# Mutations in a minibinder against a LexA repressor DNA-binding domain-containing protein

A site that mixes hydrophobic side chains with charged groups and exposed backbone poses a chemical problem: a binder has to cover the nonpolar surface without stranding polar groups away from water. An 87-residue minibinder faced such a site on a LexA repressor DNA-binding domain-containing protein from Pseudomonadota. All structures described here were modelled, and every binding outcome was a prediction drawn from them rather than a measurement.

Target sequence: MSERARIVMGMLNAAAERNDFCPSNSLIATAIGAASMSAGANIISFLEINGMIKVERSRKSRVVTIRETGKRTRGSIAKTINPACRTPSSAWNARRDAILMEAIANELDFEQAAKLIGCCPEQGAARFDYLRSTMGAQAA

Starting binder sequence: GLEELAKMYKKFKKSDDDEQFPIFFEFIFKFREVKLELEDSKDKKKKKELKEAKKAKKEMLKEFIKNLLKRSGDNGEYTFTFSKYKN

In silico complex, binder last:
Amino acid sequence: MSERARIVMGMLNAAAERNDFCPSNSLIATAIGAASMSAGANIISFLEINGMIKVERSRKSRVVTIRETGKRTRGSIAKTINPACRTPSSAWNARRDAILMEAIANELDFEQAAKLIGCCPEQGAARFDYLRSTMGAQAA
Amino acid sequence: GLEELAKMYKKFKKSDDDEQFPIFFEFIFKFREVKLELEDSKDKKKKKELKEAKKAKKEMLKEFIKNLLKRSGDNGEYTFTFSKYKN
């Protein structure tokens, strides 16, 4: 894991342990010495896709769960069921898997990928984890 | 770094379907990581190598999706959408 990703993971662990708000993209960019705030968002997406964190997003906030510990940063995200979340997991097929993989390979996050598929971001993340654990398991 | 991406692409090209899947997952993770590390770089050579890695990623994605559909018995055409998000 890169030094930048390691720094951000440490910041998220500390915030989750203390039940502090998730660090802003600006704060993350400063901590890693990056010129652009997009660097913070990109590292969050990388950690999410790599399976180290779970991210719940709303308008201007996010709550990060550290998957290994189950601890969360402060805040709550409205639990209103997204209509796209009504799609059951059994509705997945090779074509929806292909769309998911194309999106992730093209550097989209799960929110963006979910819009292309017609699912909620949590369903997309869970499916990606499944594909990685089944199709990706032999690389190491 | 960039050398690892080149090695993964070469290995992917030499591998059968079953070996290609895990290599591709590893490649897209490493590509994102390398891109993050080079985001602020002004090194023209490294930027050029990153563009080559991006091209390799596109080729690997095409092969990955072809094999994914074939494995599931899906004989229909797949229309790529990546042009919608621009390189």
């Amino acid at each position: 894991m890169s030094e930048r990703a390691r720094i951000v993971m440490g910041m998220l662990n500390a915030a989750a342990e203390r039940n502090d708000f998730c660090p802003s993209n600006s704060l993350i960019a400063t901590a890693i010495g990056a010129a652009s705030m997009s660097a913070g968002a990109n590292i969050i997406s990388f950690l999410e896709i790599n399976g180290m964190i779970k991210v719940e997003r709303s308008r201007k906030s996010r709550v990060v769960t550290i998957r290994e510990t189950g601890k969360r940063t402060r805040g709550s995200i409205a639990k209103t069921i997204n209509p796209a979340c009504r799609t059951p997991s059994s509705a997945w097929n090779a074509r929806r898997d292909a769309i998911l993989m194309e999106a992730i390979a093209n550097e989209l996050d799960f929110e963006q990928a979910a819009k292309l598929i017609g699912c909620c971001p949590e369903q997309g993340a869970a499916r990606f984890d499944y594909l990685r654990s089944t199709m990706g398991a032999q690389a190491a | 770094g960039l050398e690892e991406l080149a090695k993964m692409y070469k290995k992917f090209k030499k591998s059968d379907d079953d070996e290609q899947f895990p290599i591709f997952f590893e490649f897209i993770f490493k590509f994102r990581e390398v891109k993050l590390e080079l985001e602020d770089s002004k090194d023209k050579k490294k930027k050029k190598e990153l563009k080559e890695a991006k091209k390799a990623k596109k080729e690997m994605l095409k092969e990955f999706i072809k094999n994914l559909l074939k494995r599931s018995g899906d004989n229909g055409e797949y229309t790529f959408t990546f042009s919608k998000y621009k390189n």

The starting binder met the target through its second and third helices and adjoining loops. Each candidate was made from, and compared with, the running best.

## Glu33→Gln + Phe80→His

The predicted consequence of Glu33→Gln + Phe80→His was that binding held. In helix 2, Gln33 stayed against target Ser2 and Phe46 but lost glutamate's contact with Met1 and its hydrogen bond to the Ser2 backbone. In the C-terminal loop, His80 lay against target Glu102, as phenylalanine had. Neither mutation was kept.

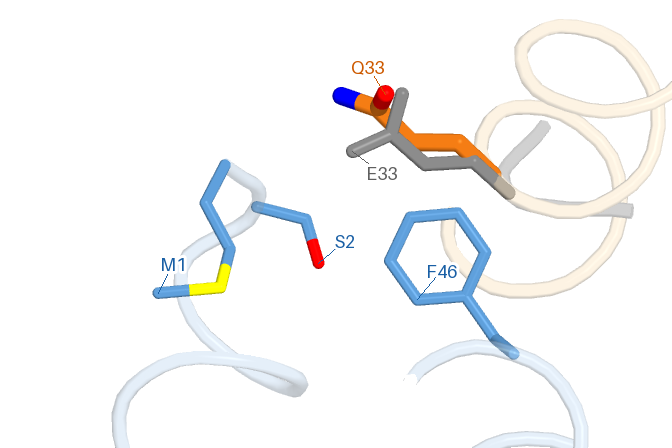
Glu33→Gln beside target Met1, Ser2 and Phe46, with the old side chain gray, the new one orange and target residues blue. In every panel, a dashed line is a polar contact in that particular model; a bond that most other predictions lack is treated as absent in the text.

## Tyr78→Phe

Under Tyr78→Phe, predicted binding was essentially unaffected. Removing this loop residue's hydroxyl eliminated a hydrogen bond to target Glu102, while the ring still covered target Ala98 and Ile99. The bond apparently contributed little, perhaps because water could replace it. Tyr78 stayed.

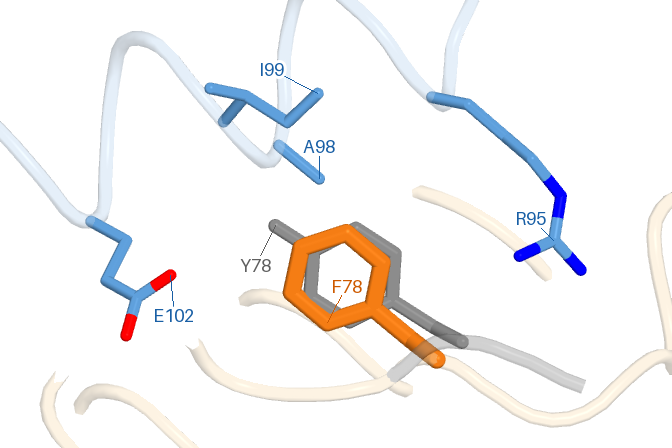
Tyr78→Phe with target Arg95, Ala98, Ile99 and Glu102.

## Leu68→Phe + Gly76→Leu

Had the binder taken on Leu68→Phe + Gly76→Leu, the expected result would have been little change in binding. In helix 3, Phe68 kept target Asp97 and Met135 and exchanged Ala98 for Ala94 and Met101, while binder Phe24 and Phe25 lost touch with that Met101. Loop position 76 gave up its backbone hydrogen bond to target Arg95. Gains and losses may have cancelled, and the pair was dropped.

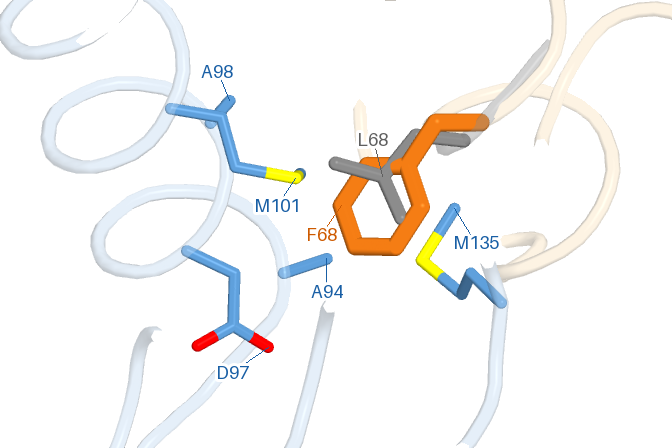
Leu68→Phe among target Ala94, Asp97, Ala98, Met101 and Met135.

## Leu36→Phe + Lys57→Arg

For Leu36→Phe + Lys57→Arg, the computed consequence was improved binding. In helix 2, Phe36 retained leucine's target partners Asn42, Ile43 and Phe46, and its backbone hydrogen bond to Arg4. In helix 3, Arg57 preserved the hydrogen bond to the target's Ala105 backbone and the salt bridge with Glu107, against which it now also packed. Binder Glu37 gained hydrogen bonds to target Ser2 and Arg4. The larger side chains may have fitted more closely, although neither could be credited alone. This became the running best.

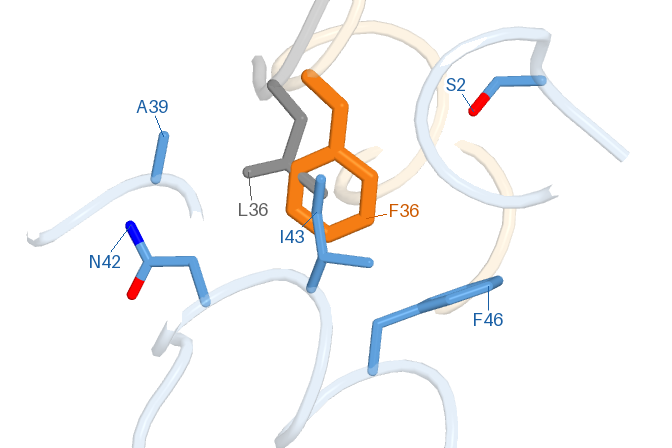
Leu36→Phe near target Asn42, Ile43 and Phe46.

## Phe29→Ala + Phe36→Leu

Under Phe29→Ala + Phe36→Leu, modelled binding was about the same. In helix 2, Phe29 had reached target Phe46, Ile49, Asn50, Phe128 and Arg132, whereas alanine only grazed Phe46 and Asn50. Leu36 kept its predecessor's partners. New contacts, including binder Ile28 with target Phe128 and binder Arg32 with target Ile49, may have compensated. The running best was unchanged.

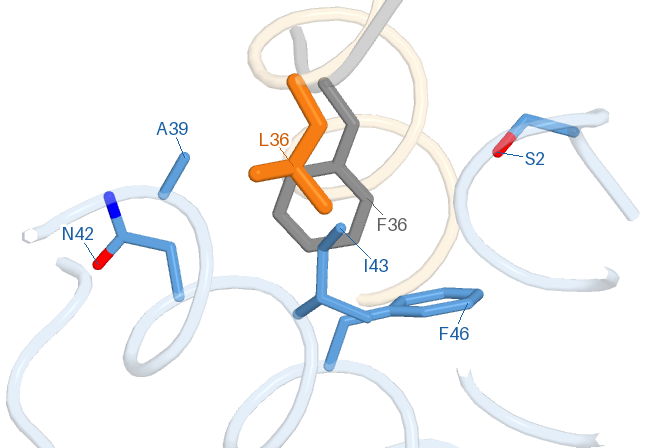
Phe36→Leu near target Asn42, Ile43 and Phe46.

## Phe29→Leu

When the binder took on Phe29→Leu, the predicted result was an improvement in binding. Leucine held target Phe46, Ile49 and Asn50 but no longer reached Phe128 or Arg132. A medium-sized aliphatic group plausibly covered this patch without the crowding of a ring. Leu29 was carried forward.

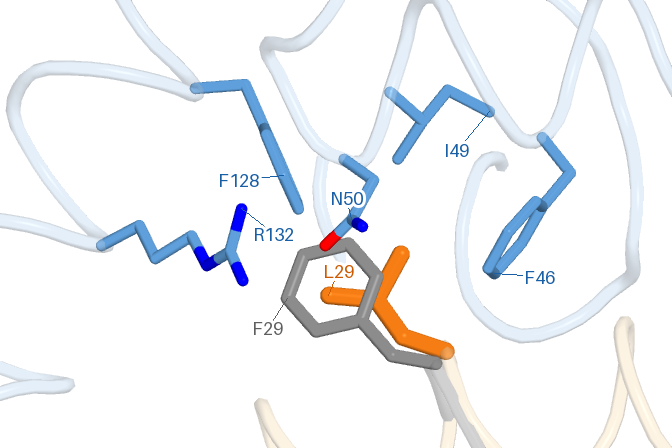
Phe29→Leu with target Phe46, Ile49, Asn50, Phe128 and Arg132.

## Phe25→Tyr + Leu29→Asp

The modelled consequence of Phe25→Tyr + Leu29→Asp was that binding worsened greatly. In helix 2, Tyr25 kept target Met101, Phe128, Leu131 and Arg132 but lost Met135 and Gly136. Asp29 traded leucine's nonpolar contacts for a hydrogen bond to target Asn50 and a salt bridge with Arg132. These probably failed to repay the cost of putting polar groups in hydrophobic surroundings, though each mutation's share was unresolved. Both were discarded.

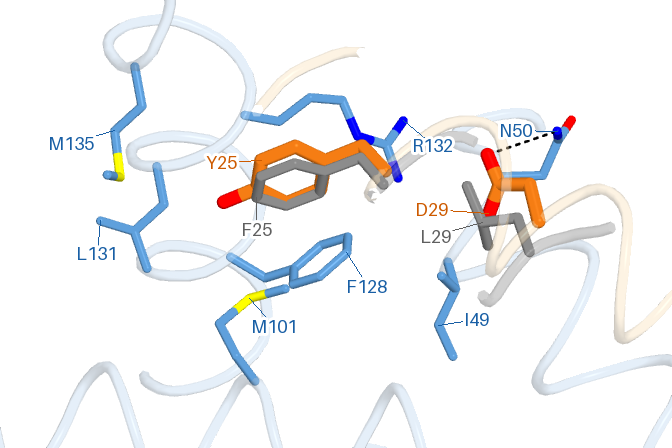
Phe25→Tyr + Leu29→Asp among target Ile49, Asn50, Met101, Phe128, Arg132 and Met135.

## Glu37→Lys + Arg57→Met + Lys86→Phe

Under Glu37→Lys + Arg57→Met + Lys86→Phe, predicted binding was far worse. In helix 2, Glu37 had hydrogen-bonded to target Ser2 and the Arg4 backbone; lysine scarcely reached either, possibly repelled by the arginine. Met57 rested on target Ala105 without arginine's polar bonds, although binder Lys54 took over the salt bridge to target Glu107. Loop position 86 remained peripheral. No single cause was isolated, and nothing was kept.

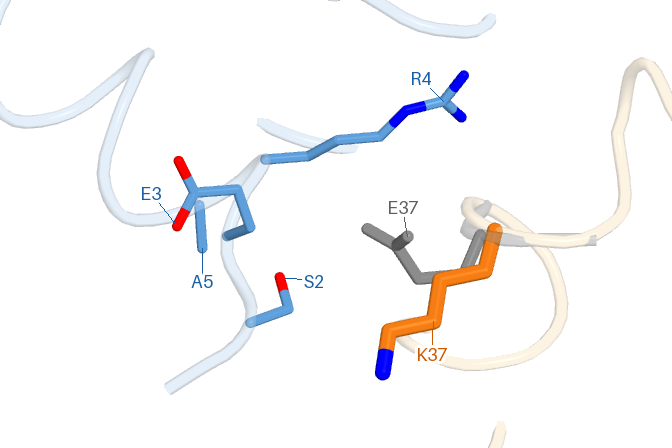
Glu37→Lys beside target Ser2, Glu3, Arg4 and Ala5.

## Glu33→Asp

Had the binder adopted Glu33→Asp, no appreciable change in binding would have been expected. The shorter acid preserved glutamate's contacts with target Met1, Ser2 and Phe46. It added a hydrogen bond to Ser2 while binder Glu37 lost one, suggesting an even exchange. The running best retained Glu33.

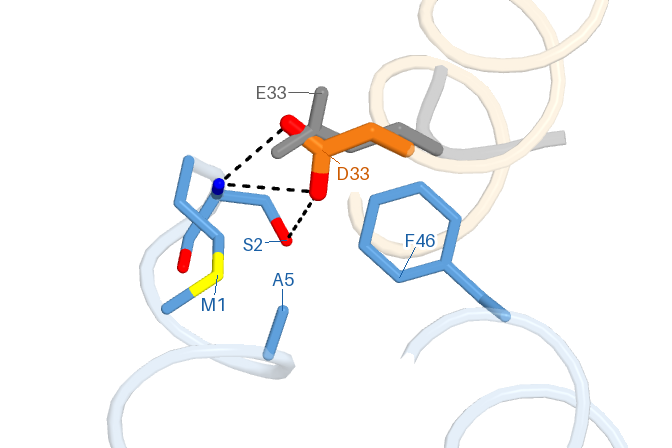
Glu33→Asp with target Met1, Ser2, Ala5 and Phe46.

## Glu33→Arg + Glu37→Gln + Arg57→Gln

For Glu33→Arg + Glu37→Gln + Arg57→Gln, the computed consequence was weaker binding. Arg33 left the target's N-terminus, and Gln37 touched only target Met1, so the hydrogen bonds of both acids disappeared. Gln57 still bonded to the target's Ala105 backbone but ceded the Glu107 salt bridge to binder Lys54. Removing negative charge near target Arg4 was a plausible, unproven cause. The candidate was set aside.

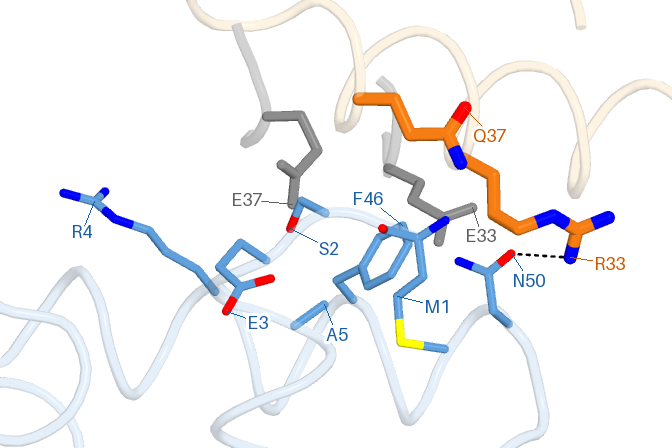
Glu33→Arg + Glu37→Gln near target Met1, Ser2, Arg4, Phe46 and Asn50.

## Glu33→Asp + Leu61→Glu + Arg71→Asn

Under Glu33→Asp + Leu61→Glu + Arg71→Asn, predicted binding was better. Asp33 again added a hydrogen bond to target Ser2. In helix 3, Leu61 had lain against target Glu102 and Ala105; glutamate gained a hydrogen bond to target Asn106, despite sitting near the like-charged Glu102. Asn71 lost arginine's faint contact with target Met135. The binder also shifted, and its Asp74 and Glu77 released target Arg95. Because Asp33 alone had been neutral, the gain presumably required at least one other mutation. All three entered the running best.

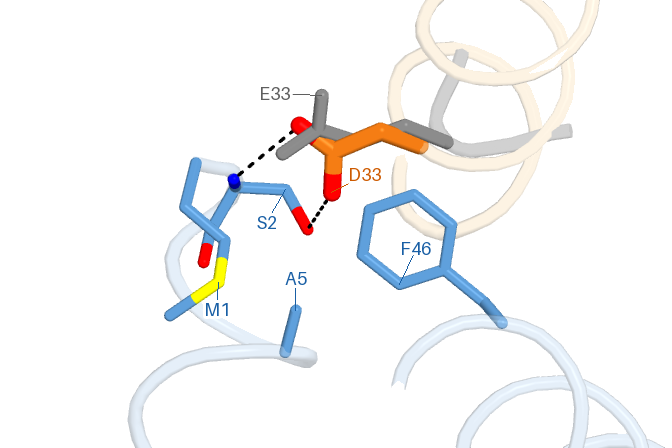
Glu33→Asp beside target Met1, Ser2, Ala5 and Phe46.

## Arg57→Gly

When the binder took on Arg57→Gly, the modelled result was little change in binding. Glycine lost all of arginine's contacts with target Ala105 and Glu107. Neighbours seemed to compensate: binder Lys54 and Phe31 engaged target Glu107, and binder Lys58 hydrogen-bonded to target Asn106. Arg57 was retained.

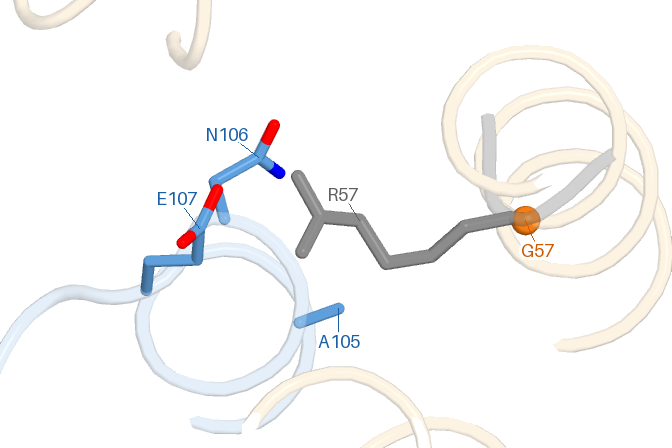
Arg57→Gly with target Ala105, Asn106 and Glu107.

## Phe25→Gln

The predicted consequence of Phe25→Gln was that binding worsened sharply. Phenylalanine had nestled among target Met101, Phe128, Leu131, Arg132, Met135 and Gly136, a largely nonpolar pocket probably ill suited to an amide. The variant could not be placed reliably on the target, leaving its contacts unknown, and it was discarded.

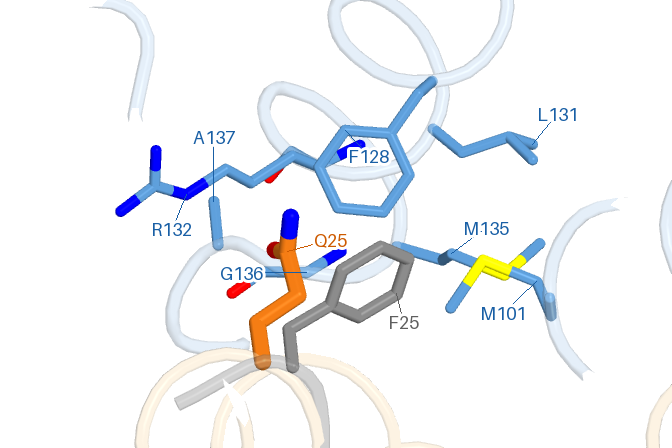
Phe25→Gln, laid onto the earlier design's pose, among target Met101, Phe128, Leu131, Arg132 and Met135.

## Phe25→Met

Under Phe25→Met, computed binding was worse. Methionine reached the same pocket residues except target Gly136, and the binder shifted. A new salt bridge between binder Glu26 and target Arg132 did not make up the difference. A flexible chain probably filled the pocket less well than a flat, nonpolar ring, and Phe25 stayed.

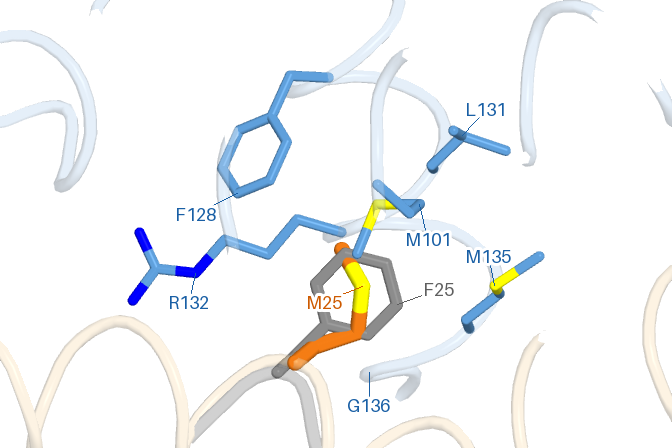
Phe25→Met among target Met101, Phe128, Leu131, Arg132, Met135 and Gly136.

## Phe36→Ile

Had the binder adopted Phe36→Ile, binding would have been expected to hold. Isoleucine lost target Ala5 and Asn42 but kept Arg4, Ile43 and Phe46, including the backbone hydrogen bond to Arg4. Hydrophobic bulk appeared sufficient without a ring. The running best kept Phe36.

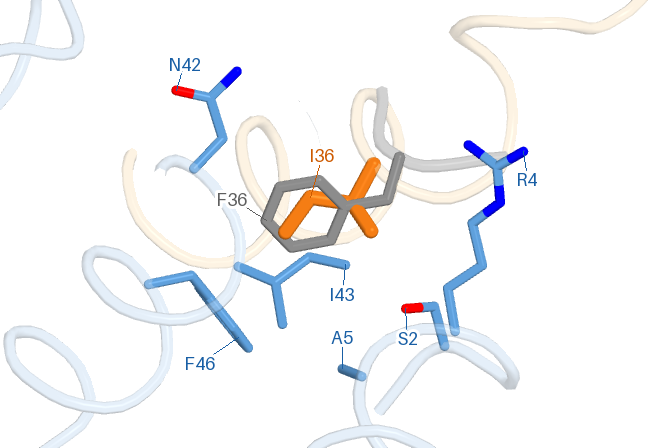
Phe36→Ile near target Arg4, Ala5, Asn42, Ile43 and Phe46.

## Phe36→Gln + Lys86→Glu

For Phe36→Gln + Lys86→Glu, the predicted consequence was much weaker binding. Gln36 withdrew from target Ile43 and Phe46 and only brushed Arg4 and Ala39. The binder shifted, and its Leu29 and Arg32 also lost target Phe46. Position 86 gave up merely a marginal contact with target Thr134, so the loss of hydrophobic packing at position 36 seemed the likelier cause, although it was not isolated. Neither mutation was kept.

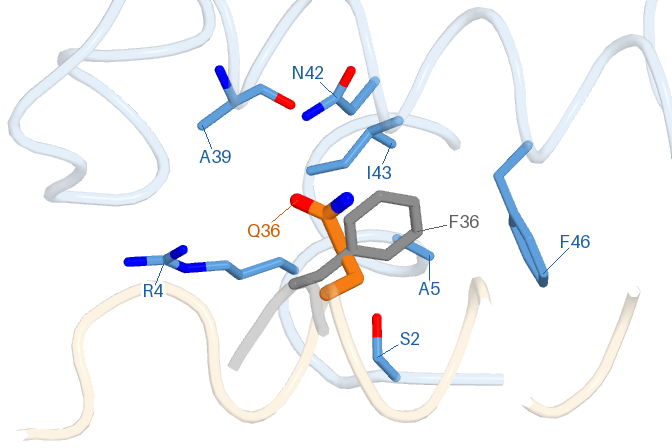
Phe36→Gln near target Arg4, Ala39, Ile43 and Phe46.

## The resulting design and the target's preferences

The best design overall carried Phe29→Leu + Glu33→Asp + Leu36→Phe + Lys57→Arg + Leu61→Glu + Arg71→Asn. It was predicted to bind far better than the starting binder, with a confidently modelled interface.

Final binder sequence: GLEELAKMYKKFKKSDDDEQFPIFFEFILKFRDVKFELEDSKDKKKKKELKEAKKARKEMEKEFIKNLLKNSGDNGEYTFTFSKYKN

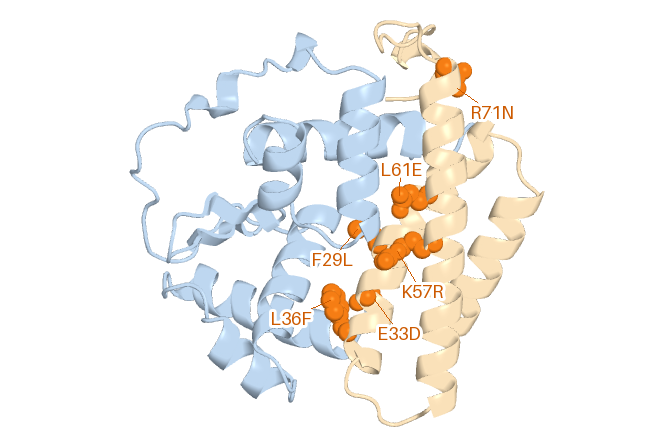
The final complex, with the target pale blue, the binder pale orange and side chains that differ from the start as orange spheres.

The predictions favored a hydrophobic stripe along binder helix 2. Position 25 did best with phenylalanine, in the pocket lined by target Met101, Phe128, Leu131 and Met135. Position 29 preferred leucine to phenylalanine against target Phe46 and Ile49, while position 36 accepted either a ring or a branched aliphatic group against target Ile43 and Phe46.

Beside this stripe, the favored designs had acids at binder positions 33 and 37, hydrogen-bonded to the target's N-terminal segment. Binder Arg57 was dispensable when neighbours could engage target Glu107, and binder Glu61 and Asn71 were supported only in combination. The predictions argued against replacing Phe25 and, on evidence from combined mutations, against polar side chains at positions 29 and 36 or positive charge at positions 33 and 37.